# Minibinder variants against a DUF2971 domain-containing protein

The site on this DUF2971 domain-containing protein from Bacteroidota posed a problem of mixed chemistry: a binder had to cover aromatic and leucine side chains while accommodating the acidic and basic groups around them. The binder was a helical miniprotein of 75 residues. All structures and binding changes were computed from predicted interfaces, not measured.

Target sequence: MYRTHPTFIIKKSIGQPIWRYMDFWKFLNLLETKSLWFSNAIGLGDNHEGVIPHFVLSQMLEQDKQKGNTSNEDLNNYLEKNLRFETLISSWRYAERESFAMWKMYSKDKTGIAIKTDFESLKKSFDKTERDIYIGEILYIDENNYYYTTSNMYFPFLTKLDYYSFENEIRCITSCGIDEEKCSKLIEVDINILIKEVFISPNTKPEFKKLLELLRREYYLNYEIKFSEVNDSWL

Starting binder: MSLEEIEARVAELHAEFGSDDDDTDSAILLILIDDVFANYDDPDEIDRQLRLVLRVIYRSFAVRNPVAREKARIL

The two are predicted to dock like this:
């Protein structure tokens, strides 16, 4: 179920739509399994997920030398060897409107879809989930003005370099159990609570809407179906 | 078309494309949707055919995605 922690900040995303862009097969799999795909840091498309930035790590190792211990080095090794495999992440975006860049980046032309929801629905969709689910916005940092802590072991997974700030990312985070295989997983979710609206990617055939209507009936759902308006301004 | 006929059609299309990645599956899905609407006028039959298409295509996807297969209810 949803859990709060001071490290998980919900601030900019309050009162905004929350989006997930995906190809059709991932959407169909969500309906079939009633589960969201949660990737570990290794399974995400960026090799730096959960990695301590060099300008932070250098200061941490200097503190070790000054204190005459290896505490920060040991922690970084534990992060790299363990936490990056067992930390499970579902990535979403907060925005008032759909994004052309996100359609291009995360979904297929003509068969792509986006789920539009909100924070309250996202939170409640985990109410019957047996795992503890934390939800927090990404903190975007640079070497000139940053806050970084390892006091909570999830913090490395809630930070990115400011080069990624266009993403407006909000994450659902959980962990593998002690005896559980440390890999990406399907995590059960209430799809009827989660899925408020489904948007069809730009320039998709009208017949594709019939497919989404069939799926809505098949899985006893109530989502609204909308075509992307990204190209409407040029008609 | 029967389930078996759709399976044979999908296999034929995969052979024509020469691959079985997600882009190929998306192209095949769009072809099969066009075929259903070209060959059937009855809304109930269109609905039945689309269900069969989804079942066959999802199984092709699930072969490449074992975690999805583990939890799938229709497969």
């Amino acid at each position: 179920m949803y859990r709060t922690h001071p490290t998980f900040i919900i601030k900019k995303s309050i009162g905004q739509p929350i989006w997930r862009y995906m190809d059709f097969w991932k959407f169909l799999n969500l309906l079939e399994t009633k589960s969201l795909w949660f990737s570990n840091a290794i399974g995400l498309g960026d090799n730096h997920e959960g990695v301590i930035p060099h300008f932070v790590l250098s200061q941490m190792l200097e503190q070790d030398k000054q204190k005459g211990n290896t505490s920060n080095e040991d922690l970084n090794n534990y992060l790299e060897k363990n936490l990056r495999f067992e930390t499970l992440i579902s990535s979403w975006r907060y925005a008032e409107r759909e994004s052309f860049a996100m359609w291009k980046m995360y979904s297929k032309d003509k068969t792509g879809i986006a789920i539009k929801t909100d924070f309250e629905s996202l939170k409640k969709s985990f109410d019957k989930t047996e795992r503890d689910i934390y939800i927090g916005e990404i903190l975007y940092i640079d070497e000139n003005n940053y806050y970084y802590t390892t006091s909570n072991m999830y913090f490395p997974f809630l930070t990115k370099l400011d080069y990624y700030s266009f993403e407006n990312e909000i994450r659902c985070i959980t962990s593998c159990g002690i005896d559980e295989e440390k890999c990406s997983k399907l995590i059960e979710v209430d799809i009827n609570i989660l899925i408020k609206e489904v948007f069809i990617s730009p320039n998709t055939k009208p017949e594709f809407k019939k497919l989404l209507e069939l799926l809505r009936r098949e899985y006893y759902l109530n989502y609204e179906i909308k075509f992307s308006e990204v190209n409407d301004s040029w008609l | 078309m029967s389930l078996e006929e759709i399976e044979a059609r999908v296999a034929e299309l995969h052979a024509e494309f020469g691959s079985d990645d997600d882009d190929t599956d998306s192209a095949i899905l769009l072809i099969l949707i066009d075929d259903v609407f070209a060959n059937y006028d009855d809304p109930d039959e269109i609905d039945r055919q689309l269900r069969l298409v989804l079942r066959v295509i999802y199984r092709s996807f699930a072969v490449r995605n074992p975690v999805a297969r583990e939890k799938a209810r229709i497969l």

Each step applied substitutions to the parent sequence, meaning the best design up to that point. All substitutions were in the binder.

## The target's helices and their borders

In step 1, introducing D47→L and R51→K into binder helix 3 had no appreciable effect on predicted binding. Position 47 exchanged a salt bridge with target R217 for packing against target L214. Lysine at 51 kept the bridge to target E218, but no longer lay against L214 or near the like charge of R217. Gains and losses may have cancelled, and the parent sequence was retained.

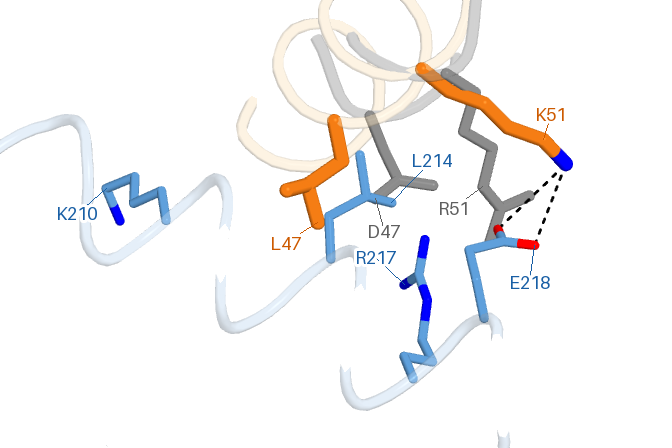
D47→L and R51→K near target L214, R217 and E218, with old side chains in gray, new ones in orange and target residues in blue. Each close-up shows one of several predicted models, with close polar atoms joined by dashes; the text follows the consensus of the predictions, so the two can differ.

The variant in step 2, with L29→Y and R51→A, was predicted to be a far weaker binder than the parent sequence and was dropped. Binder L29 had nestled among target F24, W25 and L211. The variant could not be placed reliably, so its contacts were unknown. A larger, more polar tyrosine may have fitted poorly there, although alanine also removed the charge that paired with target E218.

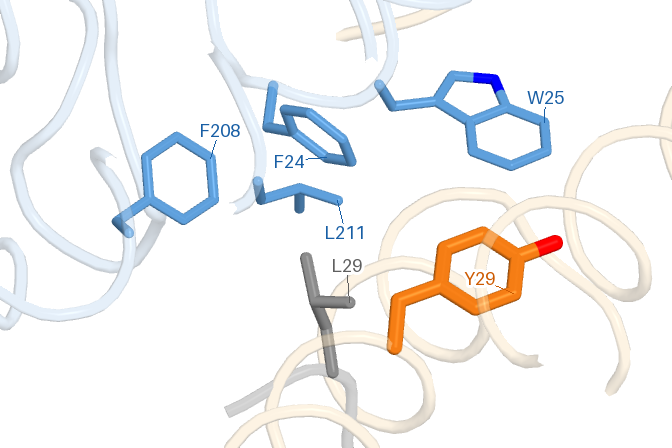
L29→Y among target F24, W25, F208 and L211.

With S26→K and I33→V engineered into helix 2 in step 3, the binder became a looser partner in the model, and neither was kept. Binder S26 had hydrogen-bonded to target W25 and T111. Lysine still touched both and paired with target D23, but the hydrogen bonds disappeared and the binder shifted. Position 33 made only glancing contact either way, so losing serine seemed the likelier cause.

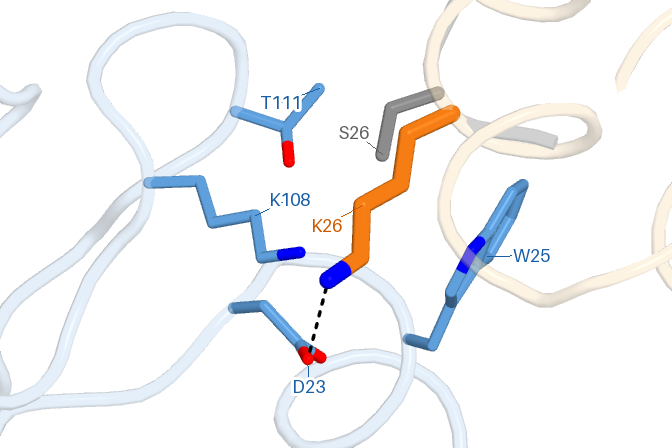
S26→K beside target D23, W25, K108 and T111.

In step 4, R73→W and I74→Y made the binder bind much as before, by prediction, and were not adopted. In the binder's terminal loop, R73 had sat near the like charge of target K34, whereas tryptophan lay against target K26, N29 and W37. The backbone hydrogen bond at binder position 74 moved from target E32 to K26. The binder was repositioned and its V67 left target L186, possibly offsetting the new packing.

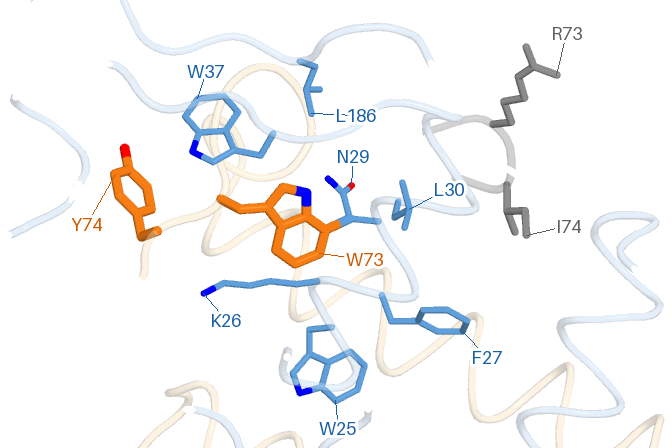
R73→W and I74→Y near target K26, N29 and W37, with the old binder laid onto the new pose.

## The charged rim

When introduced in step 5, D23→E and D35→E improved predicted binding. Binder position 23 lost its salt bridge with target K108 and only grazed target D109, while position 35 had no stable contact before or after. Elsewhere, binder D22 gained a bridge to target K26, and binder S26 settled against D109. The benefit may therefore have been indirect and could not be assigned to either glutamate alone. Both entered the parent sequence.

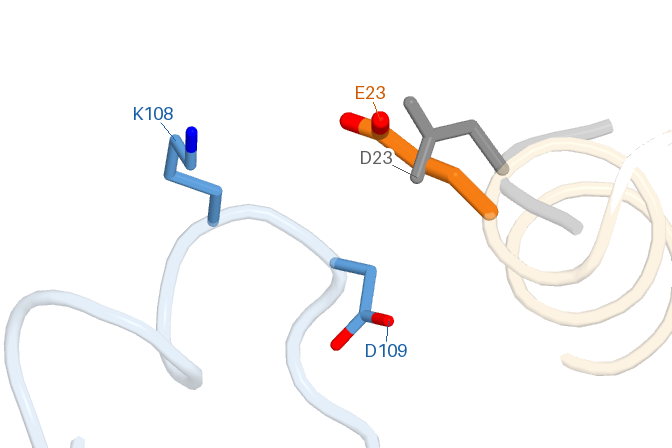
D23→E beside target K108 and D109.

The D34→R and F37→K variant of step 6 was a far weaker predicted binder and was discarded. Binder D34 had formed a salt bridge with target K205, but arginine found no lasting partner. Binder F37 had rested against target E207 and K210, and lysine kept only E207. Placing positive charges near target lysines was plausibly costly, as was removing the ring, but these effects were not separated.

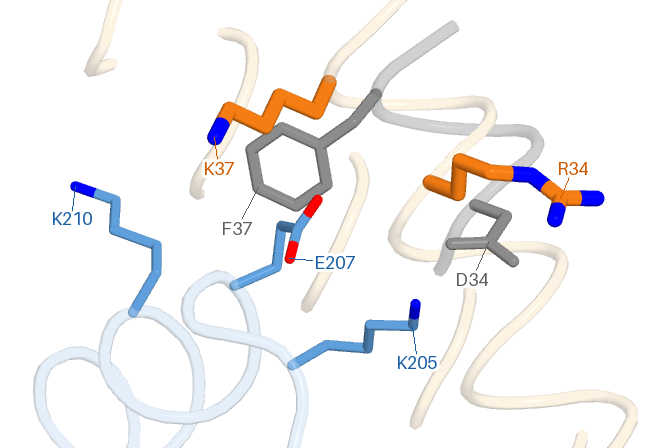
D34→R and F37→K near target K205, E207 and K210.

Engineering in D47→S and N65→H at step 7 gave the target an essentially unchanged partner in the model, so the parent sequence stood. Serine gave up the bridge to target R217 and merely brushed L214, while binder position 65 remained without a stable contact. The bridge from binder D22 to target K26 also lapsed. As in step 1, the ion pair at position 47 appeared dispensable.

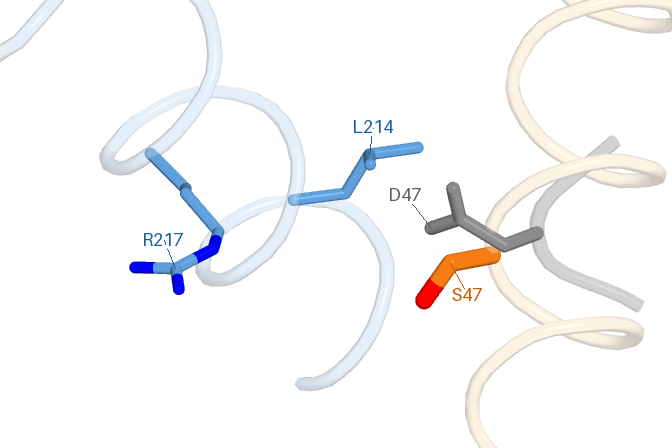
D47→S beside target L214 and R217.

In step 8, L30→D alone made no real difference to computed binding and was not kept. Leucine had leaned on target T111; aspartate instead engaged target K205 through a salt bridge and a backbone hydrogen bond. Binder S26 lost its packing with target D109, and binder R51 came near the like charge of target R217. The new polar contacts apparently compensated for these changes.

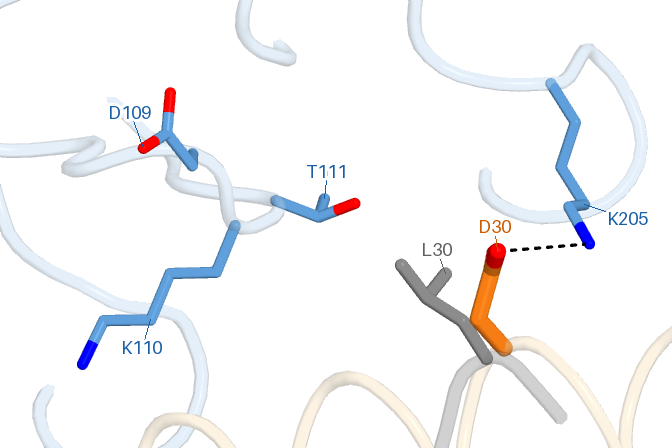
L30→D among target D109, K110, T111 and K205.

Introduced together in step 9, D22→T and I74→V left predicted binding about level, and the parent sequence was retained. Threonine stayed against target W25, shedding both the bridge to target K26 and the proximity to negatively charged target D23. Losing an attraction along with a repulsion may have been an even trade. Either residue at binder position 74 only skimmed target E32.

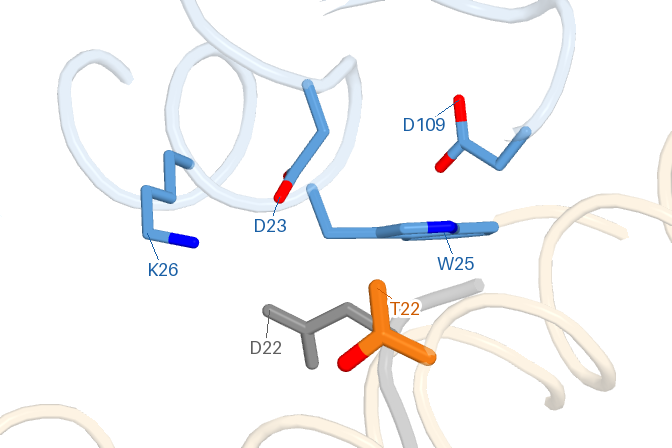
D22→T near target D23, W25, K26 and D109.

## The hydrophobic centre and the adjoining loop

The step 10 variant, with D22→V and L54→G, was modelled as a far weaker binder and was rejected. Binder L54 had packed against target F24, L211 and L215, whereas glycine scarcely reached target L28. Valine at 22 made only faint contact with target W25 and D109, and binder F61 lost target N29. Since position 22 had tolerated threonine, the likelier cause was glycine, which removes nonpolar bulk and tends to destabilize helices.

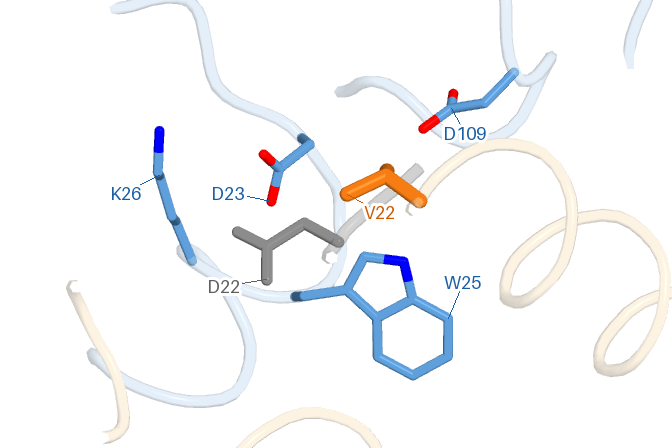
D22→V near target D23, W25, K26 and D109.

With D22→M and S26→V built in at step 11, the binder was expected to be a much looser partner, and neither was carried forward. No dependable arrangement of the complex emerged to explain this. Valine lacks the hydroxyl of binder S26, which had hydrogen-bonded to target W25 and T111, so the result was consistent with step 3. Methionine, unable to form a salt bridge with target K26, may have contributed too.

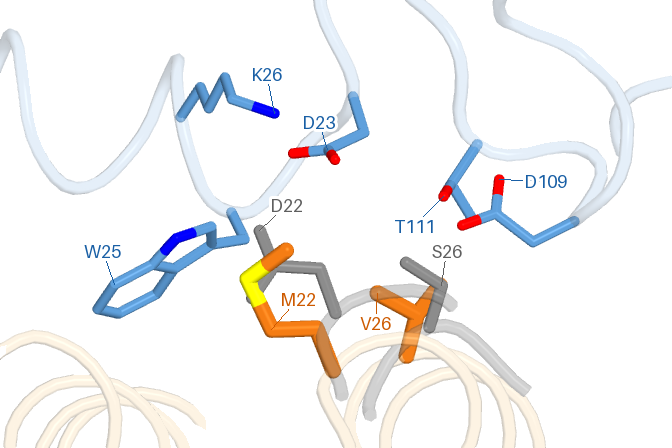
D22→M and S26→V near target D23, W25, K26, D109 and T111.

In step 12, L30→R and R73→Q made predicted binding far worse and were dropped. Arginine at 30 still touched target T111 and hydrogen-bonded to the backbone of D109, but binder S26 lost its packing with T111 and binder L29 left target L211. Glutamine at 73 lost a backbone hydrogen bond to target E32. Given that aspartate was tolerated at 30, arginine's length or charge may have disturbed its neighbours, though the substitutions were not tested separately.

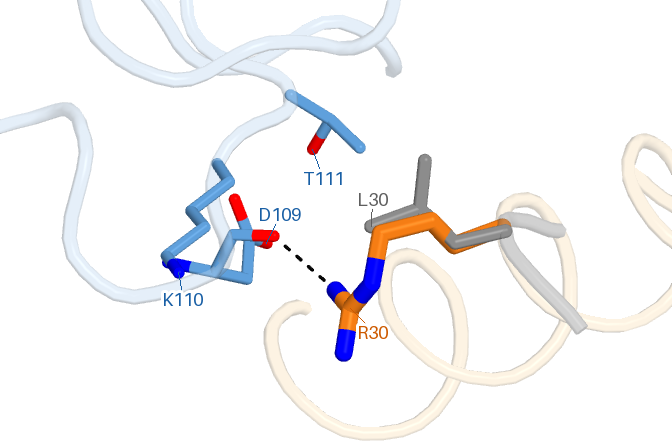
L30→R beside target D109, K110 and T111.

## The surface around target W25 and N29

When introduced into helix 3 in step 13, S60→G and F61→W improved predicted binding. Binder F61 had covered target W25 and N29, and the larger indole also reached target K26. Binder D47 gained packing against target L214, while position 60 had no stable contact in either form. Broader aromatic coverage was the most direct explanation, though a role for glycine was not excluded. Both joined the parent sequence.

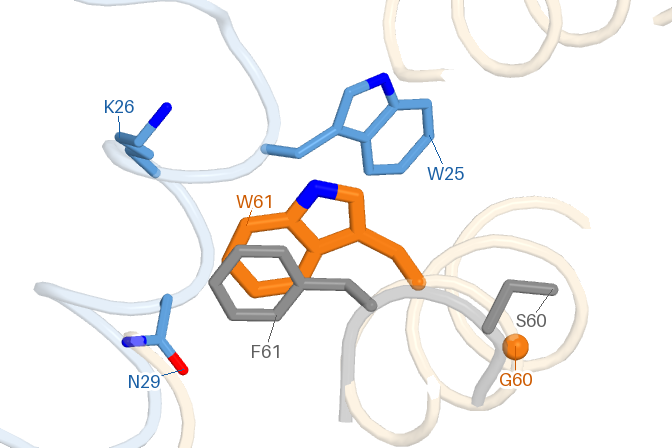
S60→G and F61→W with target W25, K26 and N29.

The A68→L and I74→K variant of step 14 roughly matched the parent sequence in computed binding and did not replace it. In binder helix 4, alanine had hardly reached target N29, whereas leucine packed against N29 and L186. Lysine at 74 lost isoleucine's contact with target Y219, and binder L75 left target E32. Losses at the tail may have balanced the added packing.

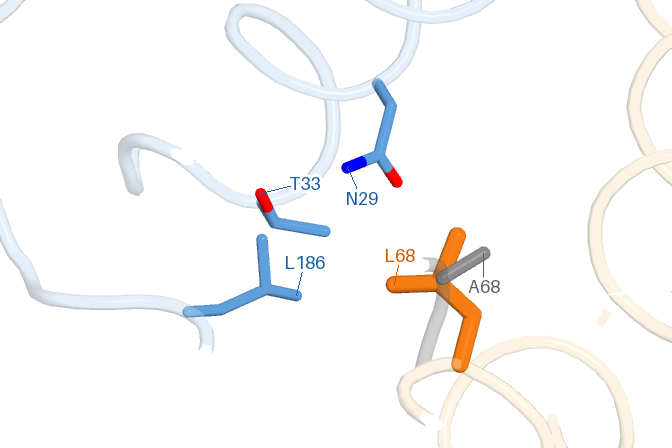
A68→L near target N29, T33 and L186.

Engineering in A62→L at step 15 gave the target a tighter predicted partner, and this became the parent sequence. The helix 3 alanine had made no stable contact, and leucine only brushed target N29. However, binder Y58 gained a hydrogen bond to target E32, and binder A68 a backbone hydrogen bond to N29. Leucine may have helped by seating the neighbouring parts of the binder more favorably.

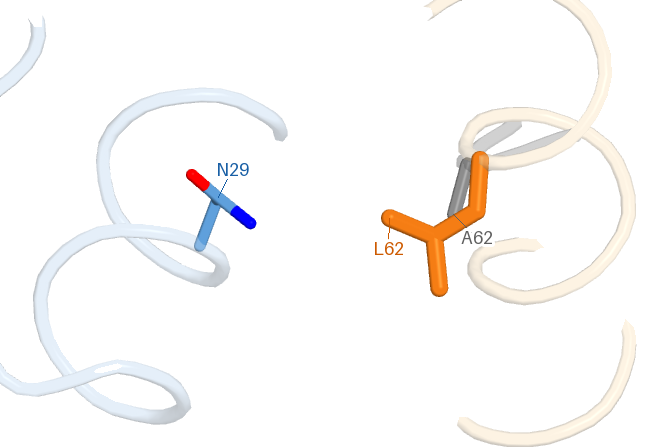
A62→L beside target N29.

In step 16, W61→L made the binder bind worse in the model, so tryptophan stayed. Leucine retained target W25 but no longer reached target K26 or N29. Binder Y58 lost its hydrogen bond to target E32, and binder V67 left target S184 and K185; new contacts from binder L75 evidently did not compensate. This single substitution supported the value of a broad ring at position 61.

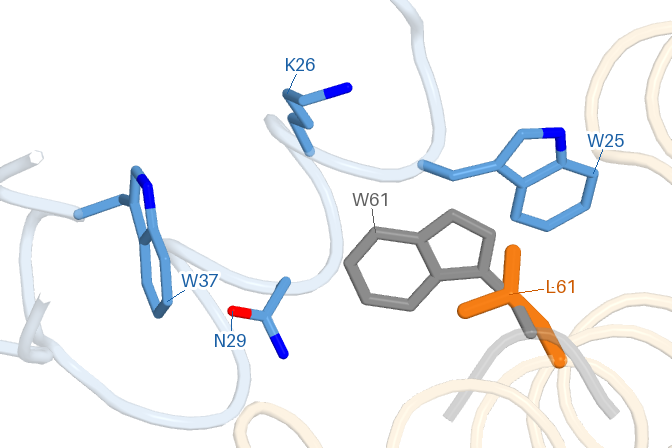
W61→L near target W25, K26, N29 and W37.

Introducing D22→S and E23→F in step 17 had little effect on predicted binding, and neither was adopted. Serine removed the like-charge approach to target D23 and lightly touched target W25 and D109. Phenylalanine lay against target K108 and D109, which glutamate had only grazed. Binder L54 also gained target W25, and binder I74 gained target E32. The contacts did not explain why these apparent gains brought no benefit.

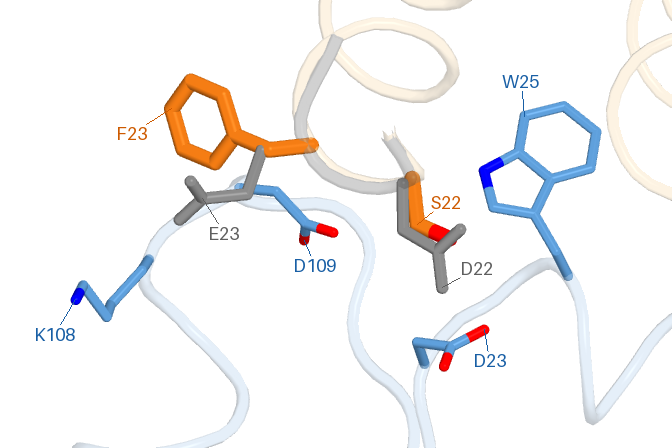
D22→S and E23→F near target D23, W25, K108 and D109.

## The whole interface

The best design overall came from step 15 and carried D23→E, D35→E, S60→G, F61→W and A62→L. It was predicted to bind far better than the starting design, with a confidently modelled interface.

Final binder: MSLEEIEARVAELHAEFGSDDDETDSAILLILIDEVFANYDDPDEIDRQLRLVLRVIYRGWLVRNPVAREKARIL

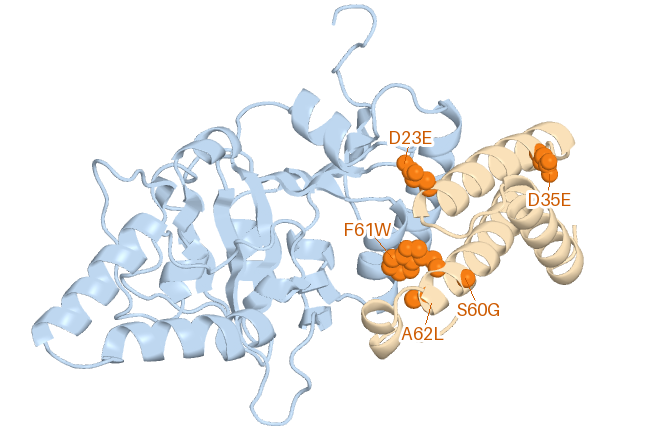
The final complex, with the target in pale blue, the binder in pale orange and side chains that differ from the start as orange spheres.

The predictions favored a nonpolar centre, with binder L29 and L54 against target F24 and L211, and a broad aromatic at binder position 61 spanning target W25, K26 and N29. Leucine at 62 was preferred to alanine, and accompanied hydrogen bonding from binder Y58 to both N29 and E32. Along helix 2, the favored designs kept a small hydrogen-bonding serine at 26 for target W25 and T111, an acid at 34 for target K205, and phenylalanine at 37 against target E207 and K210. The evidence for these helix 2 residues and the central leucines came from paired substitutions.

Binder positions 22, 47 and 74 were permissive, and extra contacts at the rim did not reliably improve predicted binding. Within the limits of the paired tests, the changes to avoid were tyrosine at 29, glycine at 54, lysine or valine at 26, and positive charges at 30, 34 and 37 near the target's lysines. Tested alone, shrinking binder W61 to leucine was also disfavored.